# Substitutions in a minibinder against pyridoxamine 5'-phosphate oxidase

Target, pyridoxamine 5'-phosphate oxidase: MDLVIDWRTIRKHFNKSFASNFYVSIASVDVNNNPTVTPIGSLFLNDNPTGFYFEKFPSKLPVHATTNKNICILGVNSNRLFWIKSLFKEKFDTPPAIKLYGVLGEKRKATQKEIERLNRRMKRTNALKGNAYLWKKMDYVRVITFTRVEKINLGKMTSNI

Starting binder: GPEEEEARFRAKMERLFDEYYDVMDKINDSESAPEPDPADIARAEELAAQIVETLYSNLEKTGSPFVLFFYILFTSYLNN

Backbone model:
Amino acid sequence: MDLVIDWRTIRKHFNKSFASNFYVSIASVDVNNNPTVTPIGSLFLNDNPTGFYFEKFPSKLPVHATTNKNICILGVNSNRLFWIKSLFKEKFDTPPAIKLYGVLGEKRKATQKEIERLNRRMKRTNALKGNAYLWKKMDYVRVITFTRVEKINLGKMTSNI
Amino acid sequence: GPEEEEARFRAKMERLFDEYYDVMDKINDSESAPEPDPADIARAEELAAQIVETLYSNLEKTGSPFVLFFYILFTSYLNN
């Protein structure tokens, strides 16, 4: 899998990951070289190999970036129907999970288009009543530049992809 | 023969699951439209019914524990 050639497929995978999960997992490294994982529900991928997420509350992720900007994002397609059909077929037609590697960039004011993308995602998940509190007044984003991608290997079921 | 019938059943189920997944993916695509297309919803309901009917018919004929497992799994999915 190639970051640039397969970018549209990667975006599609992460859209499925968000449709089936509330968040992705972002791995980062603290000043003592200890790994940590931060759940992020507001990650969006652009038409090029870049992305952003909304930053409102204090978190360890931007603090870690002051000494090590490298991150890894794990997106899992947890869609129940995808797993039912894949188990029945005894193979995956598309990757069940993808890792995106990248570097954290600057914090900046969100564009109106970026806010609209968040609002569309929130509307589809509006049955989760707590979302109004979390997503209200999301004015700032953190930019991400992606550098490489890896598919997760699940043995024989992923051998055809 | 029984081997050929099993192969036809497997091929039909794989086709139905793939079609159903593709329609549901379109229905759940929040970035494409504010609401799902009613035609897609109707197609999804038709495909779900065909999956259930195909699993049940095979289970009734064969008693397969494999088919029973997926019948329960899929009907549970539909009831959520």
């Amino acid at each position: 899998m190639d970051l640039v050639i397969d970018w549209r497929t990667i975006r599609k995978h992460f859209n499925k990951s968000f449709a089936s999960n509330f968040y992705v997992s972002i791995a980062s490294v603290d000043v003592n070289n200890n790994p940590t994982v931060t759940p992020i529900g507001s990650l969006f991928l652009n038409d090029n190999p870049t992305g952003f997420y909304f930053e409102k509350f204090p978190s360890k992720l931007p603090v870690h970036a002051t000494t090590n900007k490298n991150i890894c994002i794990l997106g899992v397609n947890s869609n129940r129907l995808f797993w039912i059909k894949s188990l029945f077929k005894e193979k995956f037609d598309t990757p069940p999970a993808i890792k995106l590697y990248g570097v954290l960039g600057e914090k900046r004011k969100a564009t109106q288009k970026e806010i609209e993308r968040l609002n569309r995602r929130m509307k589809r998940t509006n049955a989760l009543k707590g979302n109004a509190y979390l997503w209200k007044k999301m004015d700032y984003v953190r930019v991400i530049t992606f550098t490489r991608v890896e598919k997760i290997n699940l043995g024989k079921m992923t051998s055809n992809i | 023969g029984p081997e050929e019938e099993e192969a036809r059943f497997r091929a039909k189920m794989e086709r139905l699951f793939d079609e159903y997944y593709d329609v549901m993916d379109k229905i759940n695509d929040s970035e494409s439209a504010p609401e799902p297309d009613p035609a897609d919803i109707a197609r999804a309901e038709e495909l779900a019914a065909q999956i259930v009917e195909t699993l049940y018919s095979n289970l009734e004929k064969t008693g397969s524990p494999f088919v029973l497992f997926f019948y329960i799994l899929f009907t549970s999915y539909l009831n959520n």

All structures and effects on binding described here come from computational prediction, not from laboratory measurement.

## 1. F74W

For the F74W mutant, the predicted verdict is an impaired binder. Binder Phe74, on helix 3, only grazes target Leu81 and Ile84. The larger tryptophan rests against Leu81, and binder Tyr21 gains a hydrogen bond to target Lys16, so the contacts do not explain the decline. The starting design remains the parent.

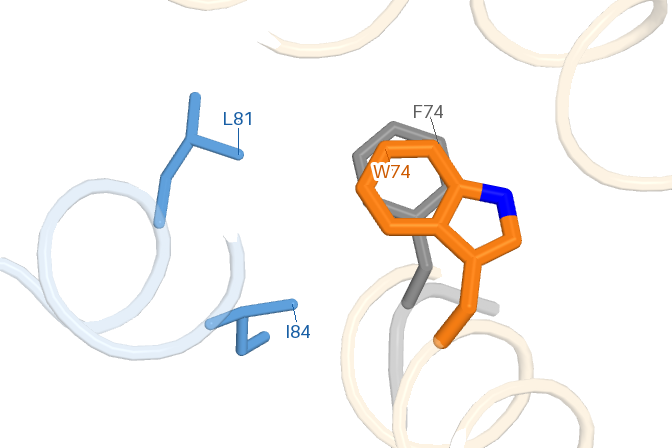
F74W beside target Leu81 and Ile84, with the old side chain gray, the new one orange and target residues blue. These views use one predicted model apiece and draw its polar contacts as dashes; a bond that most other predictions lack is treated as absent in the text.

## 2. E14L+F66V

Predicted binding after E14L+F66V deteriorates. On binder helix 1, Leu14 keeps the glutamate's contacts with target Phe88 and Lys89. On helix 3, valine no longer reaches Phe88 as Phe66 does, and binder Phe9 also loses that ring. Thinner cover around Phe88 may outweigh a new hydrogen bond from binder Arg10 to the target Lys89 backbone.

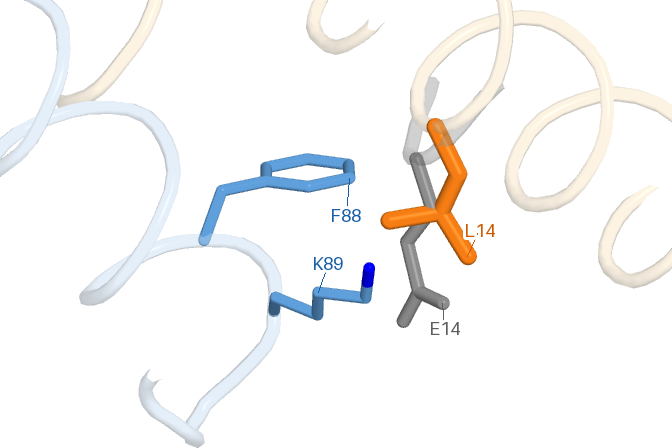
E14L with target Phe88 and Lys89.

## 3. F17K

If F17K is made, the binder is expected to bind far worse. Binder Phe17, on helix 1, lies against target Ile84, Lys85 and Phe88, whereas the mutant cannot be placed reliably on the target. Lysine probably forces a charge into a largely nonpolar patch while removing the ring that fills it.

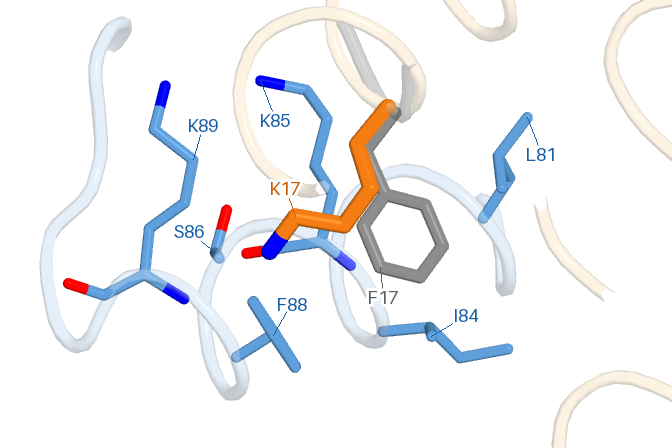
F17K overlaid on the parent's pose, with target Leu81, Ile84, Lys85, Ser86, Phe88 and Lys89.

## 4. P34L

The predicted verdict on P34L is an improved binder. Pro34, in a binder loop, has no lasting target contact. Leucine brushes target Arg124, and binder Glu31 gains a salt bridge to target Arg121. Removing the rigid proline may let the loop settle differently. This mutant becomes the parent.

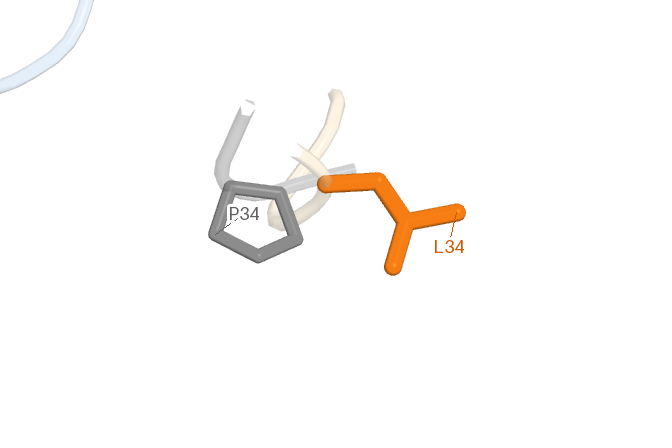
P34L, with no target residue near enough to draw.

## 5. E14W+D25N+L34E+F70L

Modelled binding after E14W+D25N+L34E+F70L deteriorates sharply. Binder Phe70, on helix 3, spans target Ile84, Leu87 and Phe88, but leucine retains only Phe88. Elsewhere in the binder, Trp14 adds contact with target Lys91, Asn25 stays marginal, and the Glu34 backbone hydrogen-bonds to target Arg124. Lost nonpolar contact at position 70 is a plausible cause, though it is not isolated.

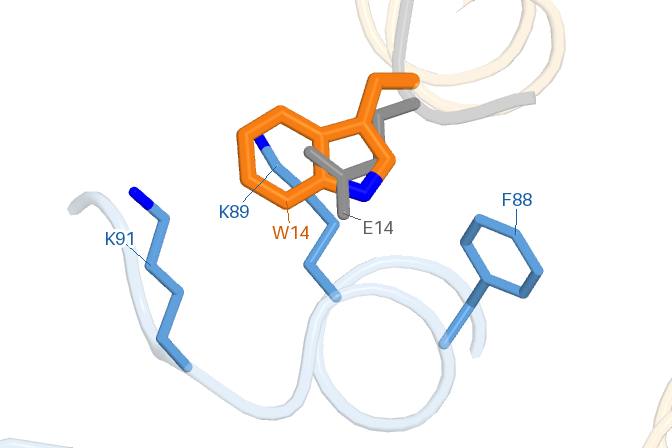
E14W with target Phe88, Lys89 and Lys91.

## 6. G1S+Y56K

With G1S+Y56K, the binder is predicted to bind better. Neither its N-terminal residue nor position 56 on helix 2 has steady contact with the target, before or after, so the contacts offer no explanation. Both substitutions pass into the parent.

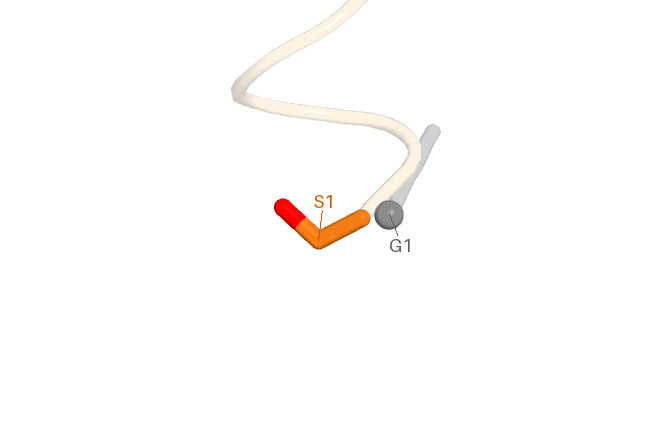
G1S, with no target residue within drawing range.

## 7. Y21F+S30N+L34I+N80V

The Y21F+S30N+L34I+N80V mutant is computed to be an impaired binder. On binder helix 1, Phe21 keeps the ring contacts with target Leu81, Phe82 and Lys85 but, lacking a hydroxyl, loses the hydrogen bond to target Asn77. The binder loop also loses hydrogen bonds from positions 29 and 30 to target Asn15, and from position 34 to target Arg124. These polar losses probably outweigh closer contact between the binder's terminal Val80 and target Arg80.

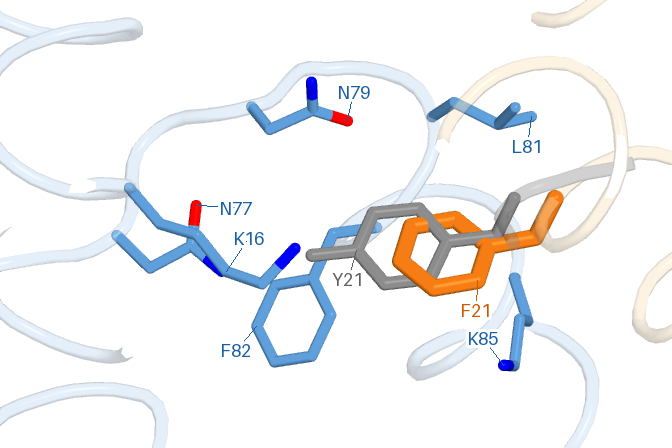
Y21F with target Lys16, Asn77, Asn79, Leu81, Phe82 and Lys85.

## 8. S30L

Predicted binding after S30L remains comparable. In the binder loop, Ser30 hydrogen-bonds to target Asn15 and touches Ala19. Leucine gives up that bond and spreads over target Phe18, Ala19, Arg121, Arg124 and Thr125. Broader contact appears to offset the polar loss, and the parent is unchanged.

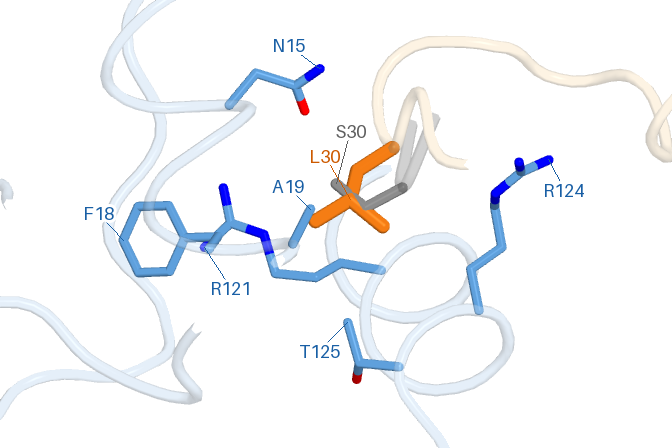
S30L with target Asn15, Phe18, Ala19, Arg121, Arg124 and Thr125.

## 9. S76D

If S76D is made, the binder is expected to bind about equally well. Aspartate on binder helix 3 turns a glancing contact with target Arg80 into a salt bridge. The cost of drawing both charges away from water may cancel their attraction. The parent keeps serine.

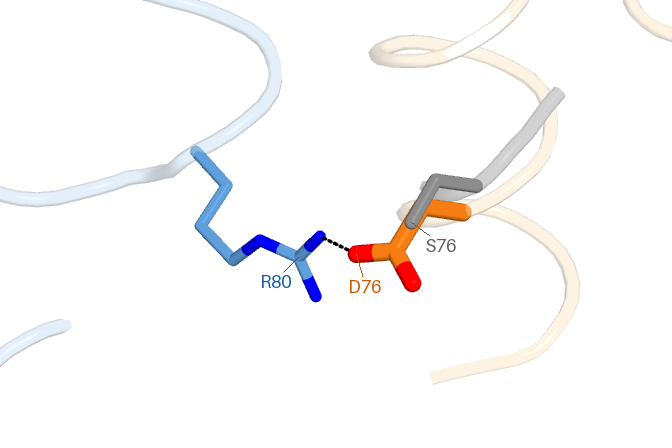
S76D with target Arg80.

## 10. L34V

For L34V, the predicted verdict is an equivalent binder. Either residue in this binder loop hydrogen-bonds to target Arg124 through the backbone, which may explain the tolerance. An added bond from binder Ser30 to the target Asn15 backbone brings no evident benefit, and Leu34 stays.

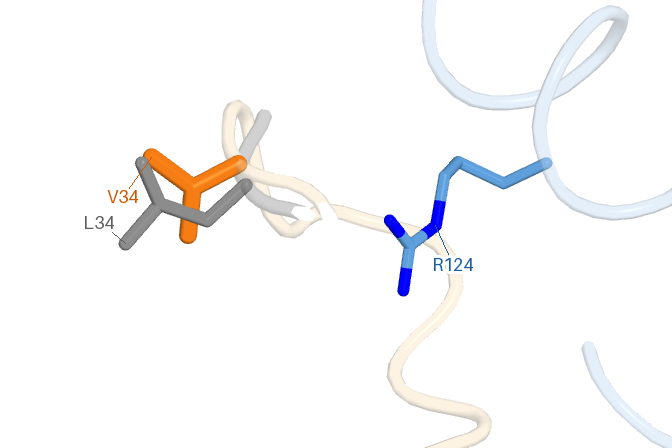
L34V with target Arg124.

## 11. F9I+E14D+F70Y+L73A

Computed binding after F9I+E14D+F70Y+L73A deteriorates greatly. On binder helix 1, Ile9 loses target Phe88, while Asp14 still meets target Lys89. On helix 3, Tyr70 keeps its ring contacts and adds a hydrogen bond to the target Leu87 backbone, and Ala73 meets target Ile84 with a much smaller side chain. Reduced nonpolar cover may be responsible, but no single substitution can be blamed.

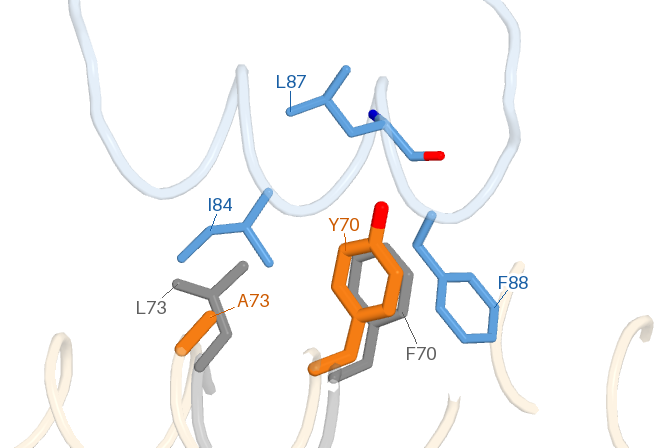
F70Y+L73A with target Ile84, Leu87 and Phe88.

## 12. S30L+I72Q

With S30L+I72Q, the binder is predicted to bind about as well as the parent. Binder Leu30 again trades the bond to target Asn15 for wider contact, and binder Glu31 loses its salt bridge to target Arg121. Position 72 on binder helix 3 has no persistent target contact in either form. Neither substitution is kept.

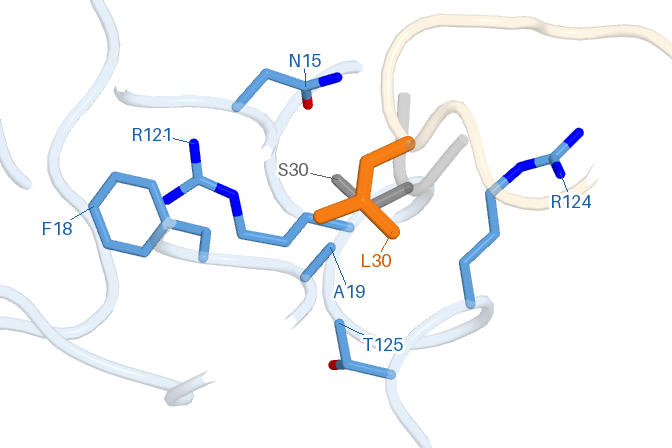
S30L among target Asn15, Phe18, Ala19, Arg121, Arg124 and Thr125.

## 13. Y20R+S30L+A33P+E60V

The modelled verdict on Y20R+S30L+A33P+E60V is an improved binder. Binder Arg20, on helix 1, preserves the tyrosine's contact with target Leu81, and Leu30 lies against target Phe18, Ala19 and Thr125. Loop position 33 still skims target Arg120, while position 60 on helix 2 stays out of the interface.

Binder Tyr21 and Phe74 gain contacts with target Asn79 and Leu81 respectively, although binder Arg10, Met24 and Glu31 lose contacts. Since S30L alone is neutral, the gain probably depends on the other substitutions or on the combination. All four enter the parent.

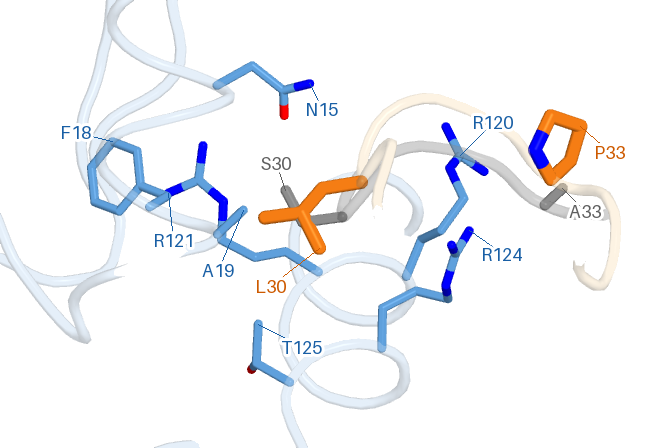
S30L+A33P with target Asn15, Phe18, Ala19, Arg120, Arg121, Arg124 and Thr125.

## 14. F9I+E14D+F17Q+F70Y

Predicted binding after F9I+E14D+F17Q+F70Y falls steeply. In the parent, all four binder positions touch target Phe88, and Phe17 and Phe70 also cover target Ile84. The mutant yields no trustworthy arrangement of the complex. A polar residue at position 17 recalls F17K, although the other substitutions may contribute.

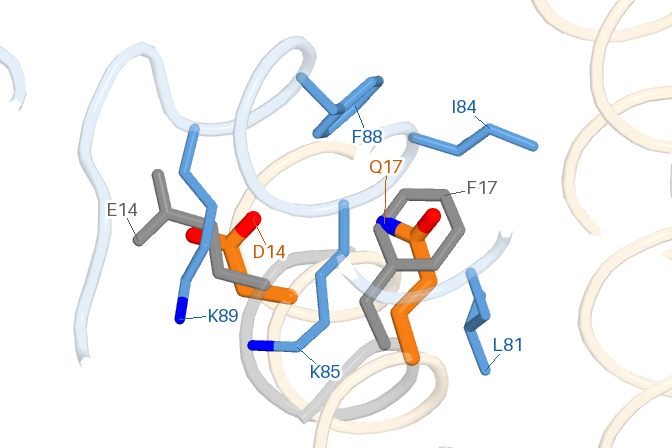
E14D+F17Q with target Leu81, Ile84, Lys85, Phe88 and Lys89.

## 15. Y21L+D29E+E31I+L73M

If Y21L+D29E+E31I+L73M is made, the binder is expected to bind far worse. Binder Leu21 keeps target Leu81 and Phe82 but loses Asn77, Asn79 and Lys85. In the binder loop, Glu29 lacks the aspartate's hydrogen bonds to target Asn15 and Arg124, Ile31 makes no steady contact, and Leu30 leaves target Phe18 and Ala19. Binder Met73 still meets target Ile84, so the damage likely lies at position 21, in the loop, or both.

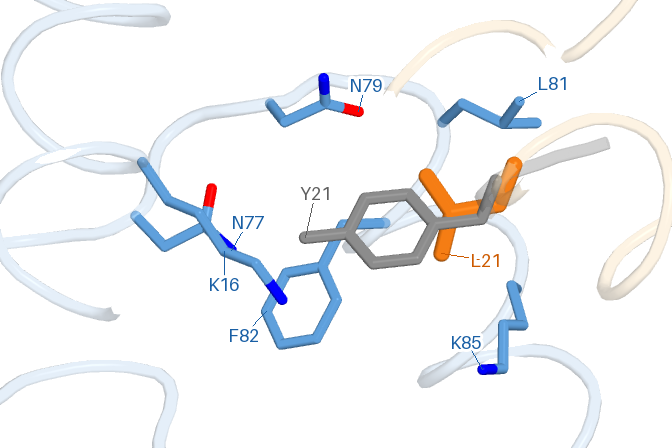
Y21L with target Lys16, Asn77, Asn79, Leu81, Phe82 and Lys85.

## 16. E6L

For E6L, the predicted verdict is an equivalent binder. Neither glutamate nor leucine at this early position on binder helix 1 engages the target steadily, which fits the neutral result. The parent stands.

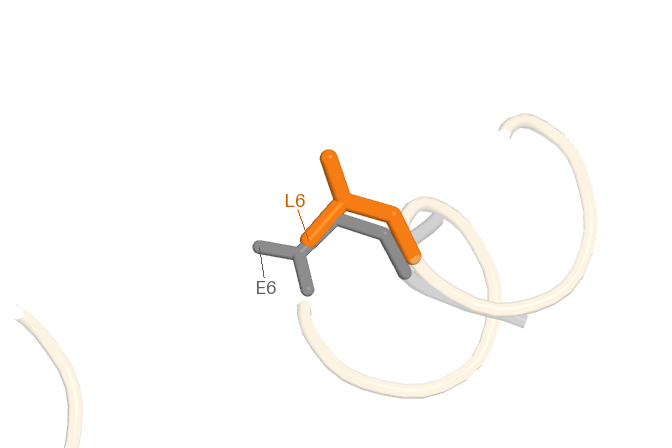
E6L, with no target residue close enough to show.

## The best design and what the target wants

The best design is mutant 13, which carries G1S+Y20R+S30L+A33P+P34L+Y56K+E60V. It is predicted to bind far better than the start, with a confidently modelled interface.

Final binder: SPEEEEARFRAKMERLFDERYDVMDKINDLESPLEPDPADIARAEELAAQIVETLKSNLVKTGSPFVLFFYILFTSYLNN

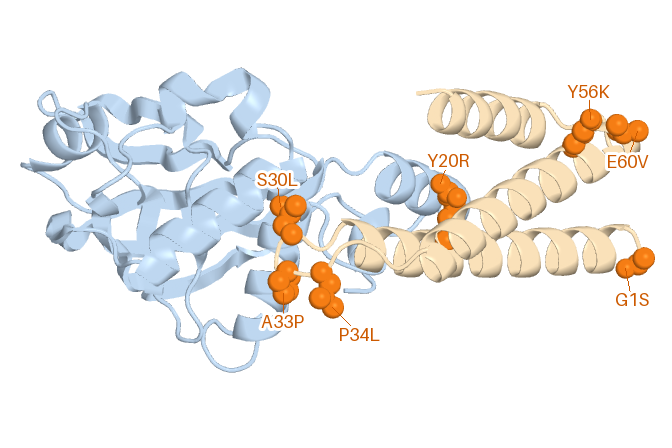
The final complex, with the target pale blue, the binder pale orange and side chains that differ from the start as orange spheres.

The predictions favor large nonpolar side chains over the target helix bearing Leu81, Ile84, Leu87 and Phe88. Binder Phe9, Met13, Phe17, Phe66 and Phe70 surround target Phe88, while binder Leu73, Phe74 and Tyr77 extend the cover toward Ile84 and Leu81. Alongside, binder Asp18 pairs with target Lys85 and Lys89, though no mutant tests it.

They also favor tyrosine at binder position 21, offering both a ring and a hydrogen bond to target Asn77. In the preferred binder loop, Asp29 bonds to target Asn15, the backbone bonds to target Arg124, and Leu30 is accommodated beside target Phe18 and Ala19.

The predictions disfavor lysine at binder position 17 and tryptophan at 74. Shrinking the aromatic residues around target Phe88 or disturbing the hydrogen bonds of Tyr21 and Asp29 also looks costly, although that evidence comes from combined substitutions. An extra salt bridge or a broader contact does not by itself ensure better predicted binding.